A tyrosine in a loop was the most distinctive residue of this site, offering a ring to lie against and a hydroxyl for hydrogen bonding on a surface rich in lysine and arginine. It belonged to the target, an archaeal DUF1922 domain-containing protein, and its partner was a helical minibinder of 94 residues. All structures and effects described here came from calculation, not laboratory measurement.

Target sequence: MKDRYVVAECPRCHTLLVADARYKSKTCPKCGSRIPIDSLKVIQTARDSREARMILSEAKARRGGVGPKMI

Starting binder: PSELAEAIIEFFKDPSEILTFIMDFADYLEDDGRISVRQADAIVAIAERLAELDEKSDREQAQRILSEILRYLDSKGLFEDFAEFFERFRRRRQ

Predicted complex (target, then binder):
């Protein structure tokens, strides 16, 4: 995987988060679980922190039930 | 302020880990409606300079960048929120 960041869902508490793909695990900022990168429910990868934040924001909008993309 | 910055640098293995920690905090504040998207972007933009640092050679620069972030947070009344967020995170890693 070439991208620096992963935007994903925590498998334990389902919060959306950003993880650095160079590390083997992420500590979930909401529930505190230490989750292997391979166990995250990946939504999309990102090259830098700005792109990661944009993807995270879009994913949150989708979860809130506000207008799905495309239609 | 400088004591918290030193504690953060000592706790994390390298500066890029600090960047993701600050991104998590900024996202937390934004979700809570306490800062705007633009303010969260400003915090993260300062913190992105941490990703350019080498763990071994840039400790003093990491401290300067963190101090800048802490001063910004303090100016918005958010210093204690950040300190509590870090303490909670540190406690969970033990």
């Amino acid at each position: 995987m070439k991208d620096r960041y992963v935007v994903a869902e925590c498998p334990r508490c389902h919060t959306l988060l950003v993880a650095d793909a160079r590390y083997k695990s992420k500590t979930c900022p909401k529930c505190g679980s230490r989750i292997p990168i391979d166990s995250l429910k990946v939504i999309q990868t990102a090259r830098d922190s700005r792109e990661a934040r944009m993807i995270l924001s879009e994913a949150k909008a989708r979860r809130g039930g506000v207008g799905p993309k495309m239609i | 302020p400088s004591e918290l910055a030193e504690a953060i640098i000592e706790f994390f293995k390298d500066p890029s880990e600090i960047l993701t920690f600050i991104m998590d905090f900024a996202d937390y504040l934004e979700d809570d409606g306490r800062i705007s998207v633009r303010q969260a972007d400003a915090i993260v933009a300062i913190a992105e300079r941490l990703a350019e640092l080498d763990e071994k050679s840039d400790r003093e620069q990491a401290q300067r960048i963190l101090s800048e972030i802490l001063r910004y947070l303090d100016s918005k009344g958010l210093f204690e929120d950040f300190a509590e967020f870090f303490e909670r995170f540190r406690r969970r890693r033990q």

At the start, binder D14, S16 and E17 gathered around that tyrosine, target Y23. The binder's second helix ran across the site, with M23 against target V18, S49 and R53 and acidic residues paired with target K26 and K60. Its third helix met target S49 and R53, and its fifth reached target T27 to R34. Each variant was compared with the parent sequence, meaning the best design up to that point.

The first variant combined L19R and D41R, and predicted binding worsened sharply. Binder L19, in the second helix, had only grazed target Y5, while D41, in the third, had formed a salt bridge with target R53. An arginine at 41 would put like charges together, but the variant had no reliable pose and neither mutation could be singled out. Both were dropped.

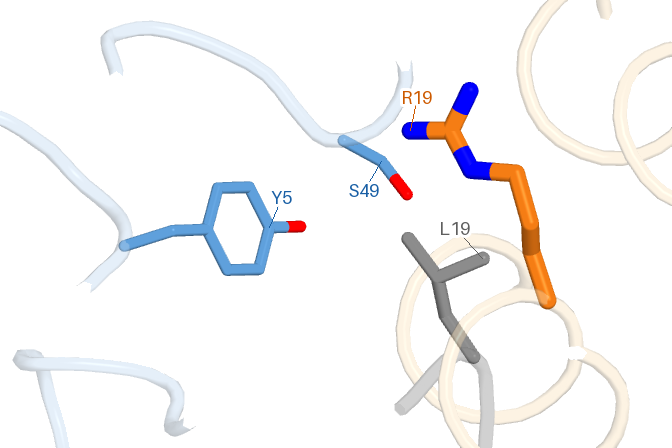
L19R beside target Y5 and S49, with the old side chain in gray, the new one in orange and target residues in blue. The close-ups each come from a single predicted structure, whose polar contacts are dashed; the text follows the consensus of the predictions, so the two can differ.

According to the structural model, E48Q with R93G greatly decreased binding. In the third helix, Q48 kept the glutamate's hydrogen bond to target S49 but no longer packed against it. In the fifth, G93 gave up the arginine's contact with target T27. Removing a positive charge near target R34 and gaining contact between binder D27 and target L56 evidently did not compensate, and the parent sequence stayed.

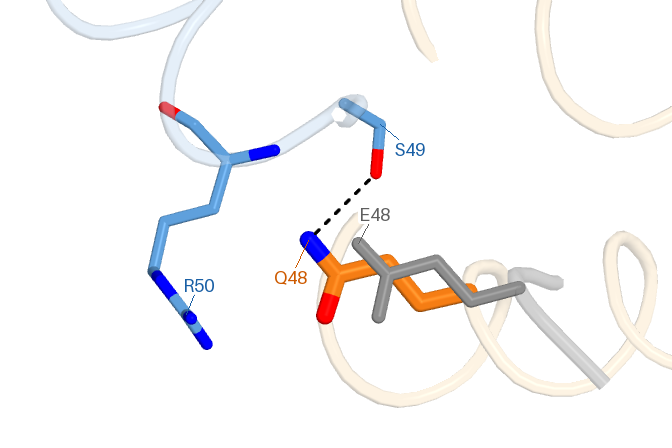
E48Q near target S49 and R50.

Introducing D31Q alone lowered predicted binding steeply. Binder D31, in the second helix, had formed a salt bridge with target K60. The glutamine still lay against that lysine but had no charge to pair with it, which suggested that the negative charge mattered more than mere contact. The aspartate was kept.

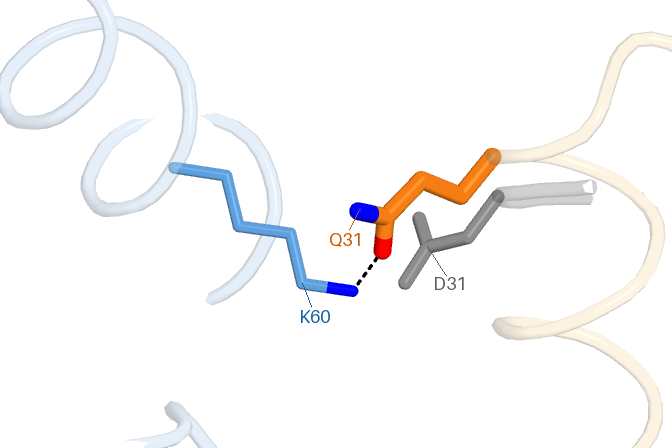
D31Q next to target K60.

Binding-wise, the variant carrying D14T and D31Q was computed to be severely impaired, and it was discarded. Binder D14, in the loop before the second helix, had hydrogen-bonded to target Y23, and the charge facing target K60 was again removed. No dependable pose emerged. Since D31Q had been costly alone, this said little about threonine at 14.

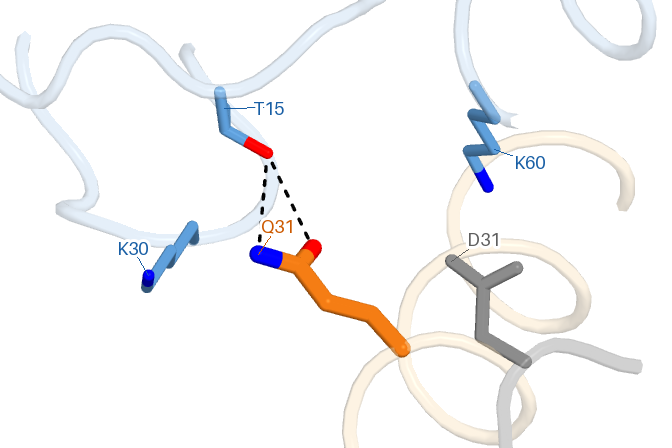
D31Q with target T15, K30 and K60.

With S16G made, the model indicated that binding would probably be improved. Binder S16, early in the second helix, had hydrogen-bonded to target R22 and Y23, whereas glycine only brushed them and target R4 and D20. Other residues gained, however: binder D14 packed against target Y23, and backbone hydrogen bonds linked binder E17 to target Y23 and binder A51 to target R4. Removing the side chain may have let the surfaces settle together, which seemed worth more than the serine's own bonds. This variant became the parent sequence.

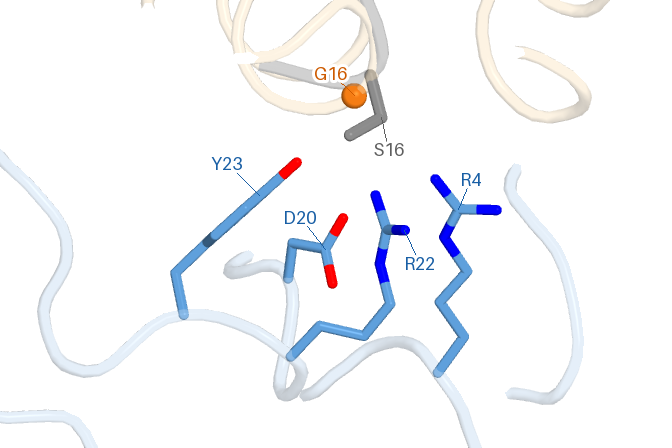
S16G among target R4, D20, R22 and Y23.

Next came E48K, under which predicted binding held about level. In the new parent sequence, binder E48 hydrogen-bonded to target S49 and packed against target R50 in a salt bridge. The lysine kept only a faint touch on S49. The contacts did not explain why a charge reversal cost so little, but the pairing with R50 appeared dispensable. With nothing gained, E48 stayed.

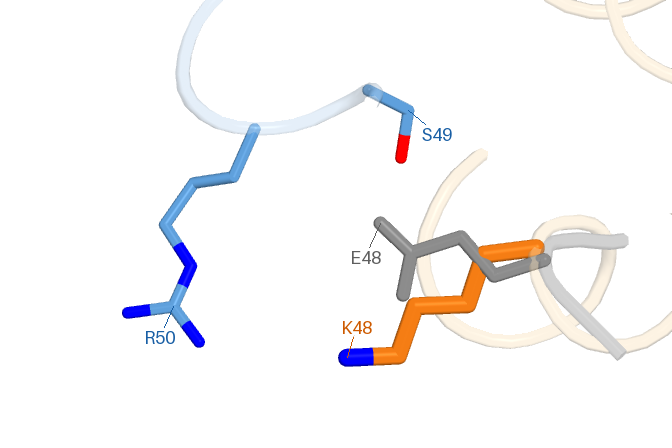
E48K beside target S49 and R50.

In the structural model, M23Q decreased binding by a wide margin. Binder M23, midway along the second helix, had rested against target S49, while glutamine only skimmed target Y5, V18 and S49. Binder T20 gained contact with target D20, but the backbone bonds that arrived with S16G disappeared. A polar amide probably fitted this partly hydrophobic patch less well than methionine, which was retained.

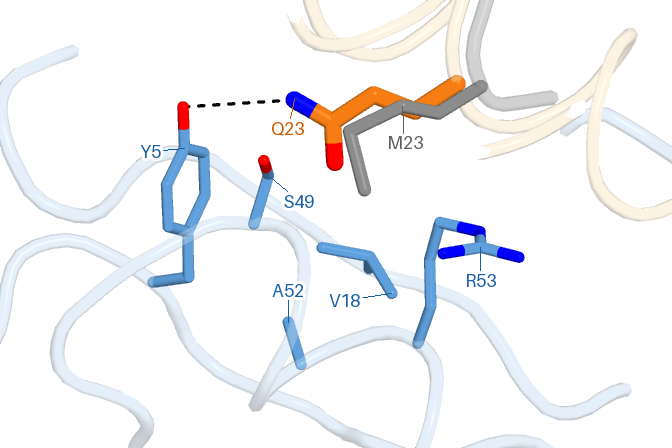
M23Q facing target Y5, V18, S49, A52 and R53.

Introducing L19Y and D31G together cut predicted binding heavily. Binder Y19 reached target S49, packing against it and forming a hydrogen bond, while G31 lost the salt bridge to target K60. Binder E48 also lost its bond to target S49, and binder E30 its salt bridge to target R53, despite gains at binder M23 and R93. The result fitted the earlier cost of neutralizing D31, though the tyrosine's share was unknown. Neither mutation was kept.

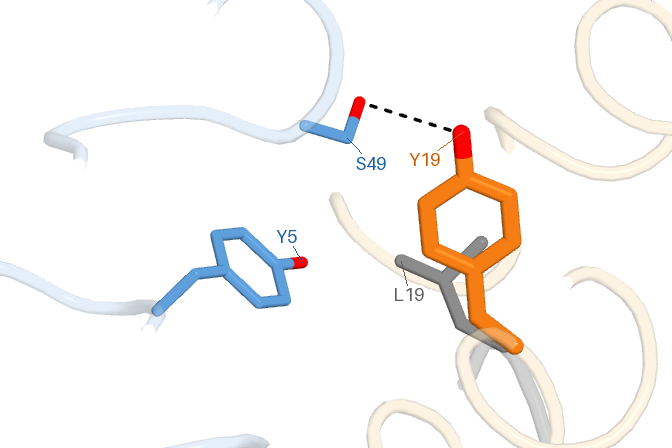
L19Y near target Y5 and S49.

For binding, the A40Y and R92L variant was modelled as much impaired. In the third helix, Y40 packed against target R53, which alanine had scarcely reached. In the fifth, R92 had hydrogen-bonded to the backbone of target P29 and K30 and lain against G32. Leucine, whose side chain cannot donate such bonds, merely grazed that loop. The pose shifted, and binder E17 came away from target Y23. Either mutation could have been responsible, and both were set aside.

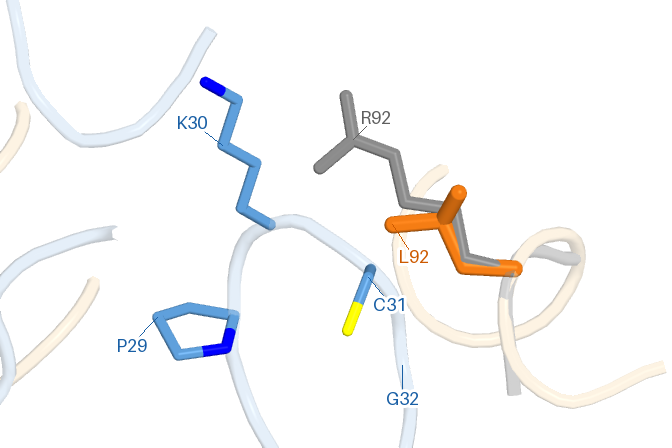
R92L at target P29, K30, C31 and G32, with the old binder laid onto the new pose.

If D24Y were made, the calculations suggested, binding would be badly compromised. Binder D24, in the second helix, had paired with target K26 and packed against P29. Tyrosine kept only the proline contact. The binder shifted, its T20 taking up a hydrogen bond to target K26, while its E17 left target Y23 and its R92 no longer packed on target G32. Lost charge and added bulk probably both contributed, and D24 stayed.

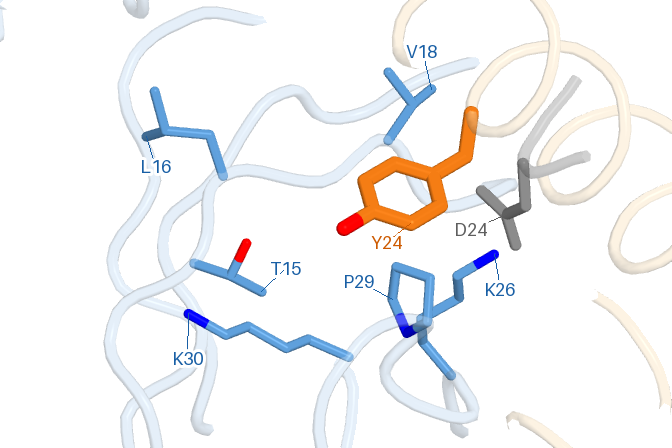
D24Y with target L16, V18, K26 and P29.

L19K was then tried alone, and predicted binding worsened, though less drastically. The lysine hydrogen-bonded to target Y5, which leucine had hardly contacted, but the backbone bond between binder A51 and target R4 was lost. A positive charge may have been unwelcome on so basic a surface, a reading also compatible with the earlier L19R variant. Leucine was retained.

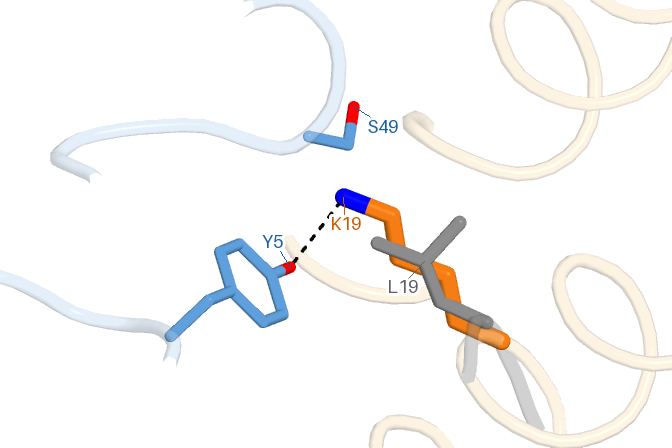
L19K beside target Y5 and S49.

According to the model, D14N with E48I decreased binding substantially. Binder N14 still lay against target Y23, but binder E17 lost its backbone bond to that tyrosine. Binder I48 packed on target R50 without the glutamate's salt bridge or its hydrogen bond to target S49. Because E48K had shed those bonds at little cost, suspicion fell on the change at 14 or on isoleucine itself, without settling which. The parent sequence stood.

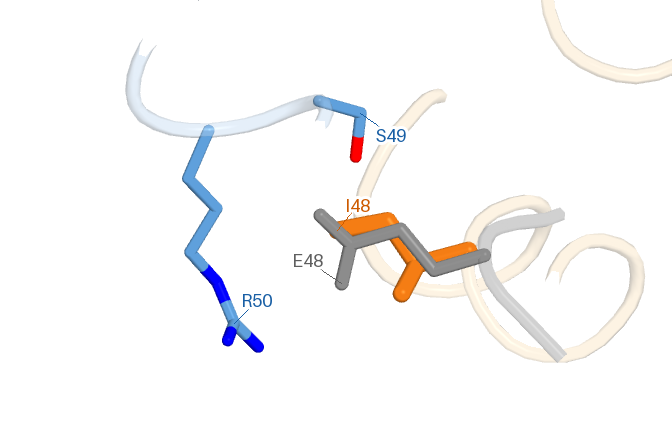
E48I near target S49 and R50.

Introducing D24V and R92D brought a large drop in predicted binding, and the pair was discarded. Valine removed the charge that had paired with target K26, and aspartate could not replace the arginine's hydrogen bonds to the backbone of target P29 and K30. The model could not place this binder with confidence, so these explanations remained conjecture.

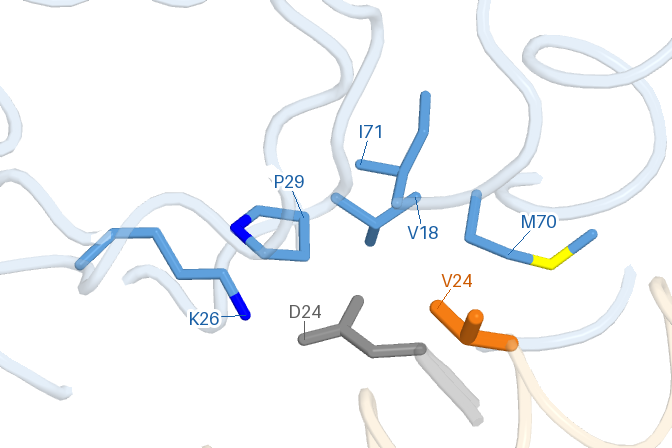
D24V with target V18, K26 and P29.

Binding-wise, the T20E and A51E variant was predicted to be improved. In the second helix, T20 had packed against target Y5. E20 instead lay along target K26 in a salt bridge and hydrogen-bonded to the backbone of target D20. In the third helix, E51 kept the backbone bond to target R4, added hydrogen bonds to target Y5 and S49, including the serine's backbone, and packed against target D48. Binder M23 gained contact with target Y5, while binder R93 stopped packing on target T27. Both glutamates seemed to suit a surface rich in hydrogen-bond donors, but neither was tested alone. They were carried forward together in the new parent sequence.

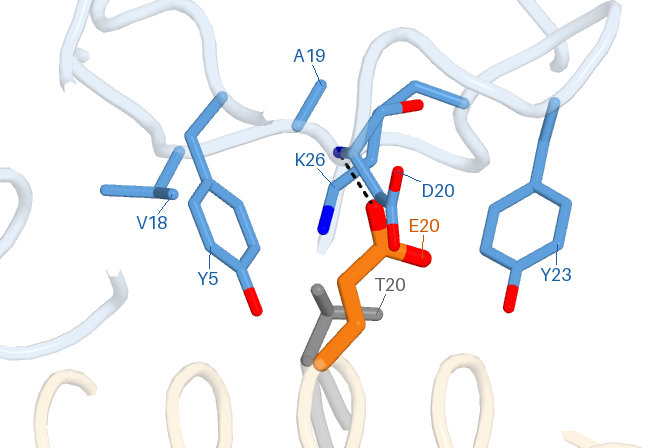
T20E among target Y5, D20, Y23 and K26.

With M23W, binding was expected to be seriously compromised. Methionine had fitted against target Y5 and S49, whereas tryptophan reached target V18, R53 and L56 and hydrogen-bonded to S49. Binder E51 gained salt bridges to target R4 and R22 but lost its backbone bond to R4, binder V44 left target R53, and binder E48 lost its pairing with target R50. The large, rigid ring probably disturbed the seating of the third helix. Methionine stayed, having outperformed both a polar and a bulky replacement.

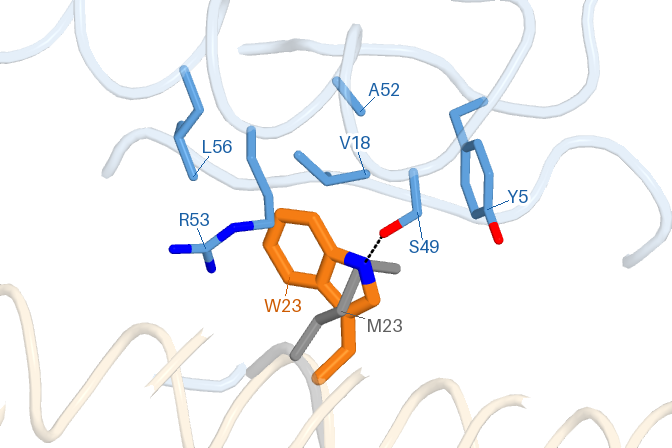
M23W facing target Y5, V18, S49, R53 and L56.

E52N and R93H came next, and computed binding held roughly steady. In the third helix, N52 hydrogen-bonded to target R4, where the glutamate had made no lasting contact. Binder H93 kept the arginine's hydrogen bond to target T27 and packed against T27 and R34, easing the clash of like charges. Binder D14 also paired with target R22. The contacts did not explain why these apparent gains brought no advantage, and the parent sequence was kept.

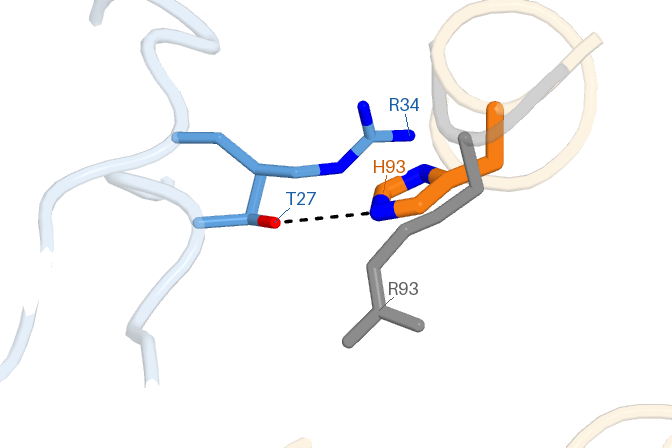
R93H beside target T27 and R34.

According to the structural model, D14V with R93W decreased binding. Binder V14 still packed against target Y23 but lost the aspartate's hydrogen bond to it. Binder W93 traded the bond to target T27 for a backbone hydrogen bond with target R34, and binder E51 lost its backbone bond to target R4. These lost polar contacts could have accounted for the decline, though the mutations were not separated. Neither was adopted.

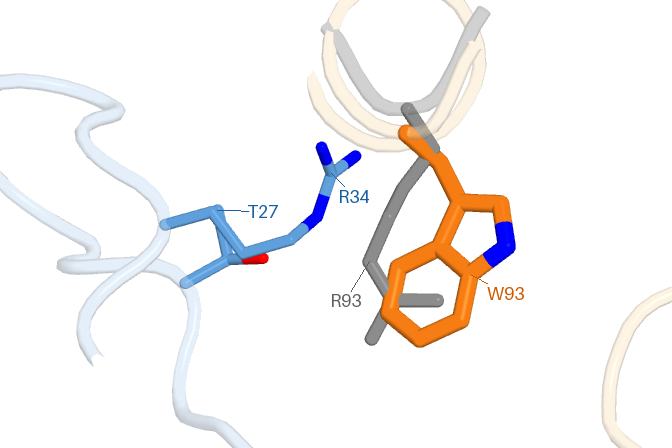
R93W near target T27 and R34.

The best design overall carried S16G, T20E and A51E. It was predicted to bind better than the starting binder, with a confidently modelled interface.

Final binder: PSELAEAIIEFFKDPGEILEFIMDFADYLEDDGRISVRQADAIVAIAERLEELDEKSDREQAQRILSEILRYLDSKGLFEDFAEFFERFRRRRQ

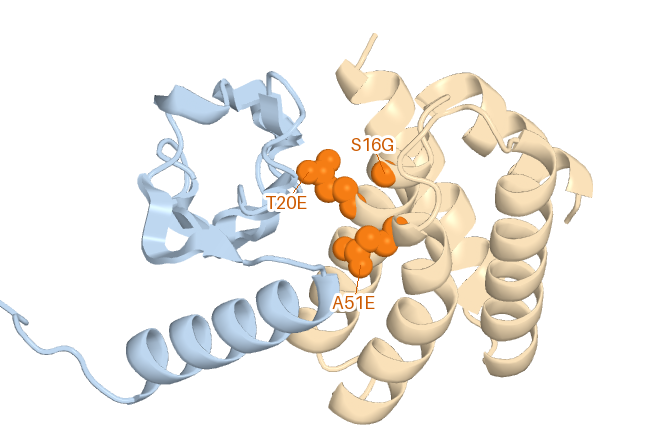
The final complex, with the target in pale blue, the binder in pale orange and side chains that differ from the start as orange spheres.

The predictions favored acidic side chains facing the target's lysines, most clearly binder D31 at target K60 and binder D24 at target K26. They also favored glutamates at binder 20 and 51 as a pair, reaching target K26, Y5 and S49. Binder 16 did better as glycine, with D14 and E17 against target Y23, and binder 23 suited a flexible, nonpolar methionine. Binder D41 at target R53 and R92 at the target's P29 to G32 loop looked worth keeping, although each was changed only alongside another mutation. Binder 48 tolerated lysine, and 52 and 93 tolerated asparagine and histidine together. The models argued against removing the charge at 24 or 31, placing a large ring at 23 or 24, or putting glutamine at 23 or lysine at 19. Extra side-chain contacts alone were a poor guide, since several variants gained them and fared worse while losing backbone hydrogen bonds to target Y23 or R4.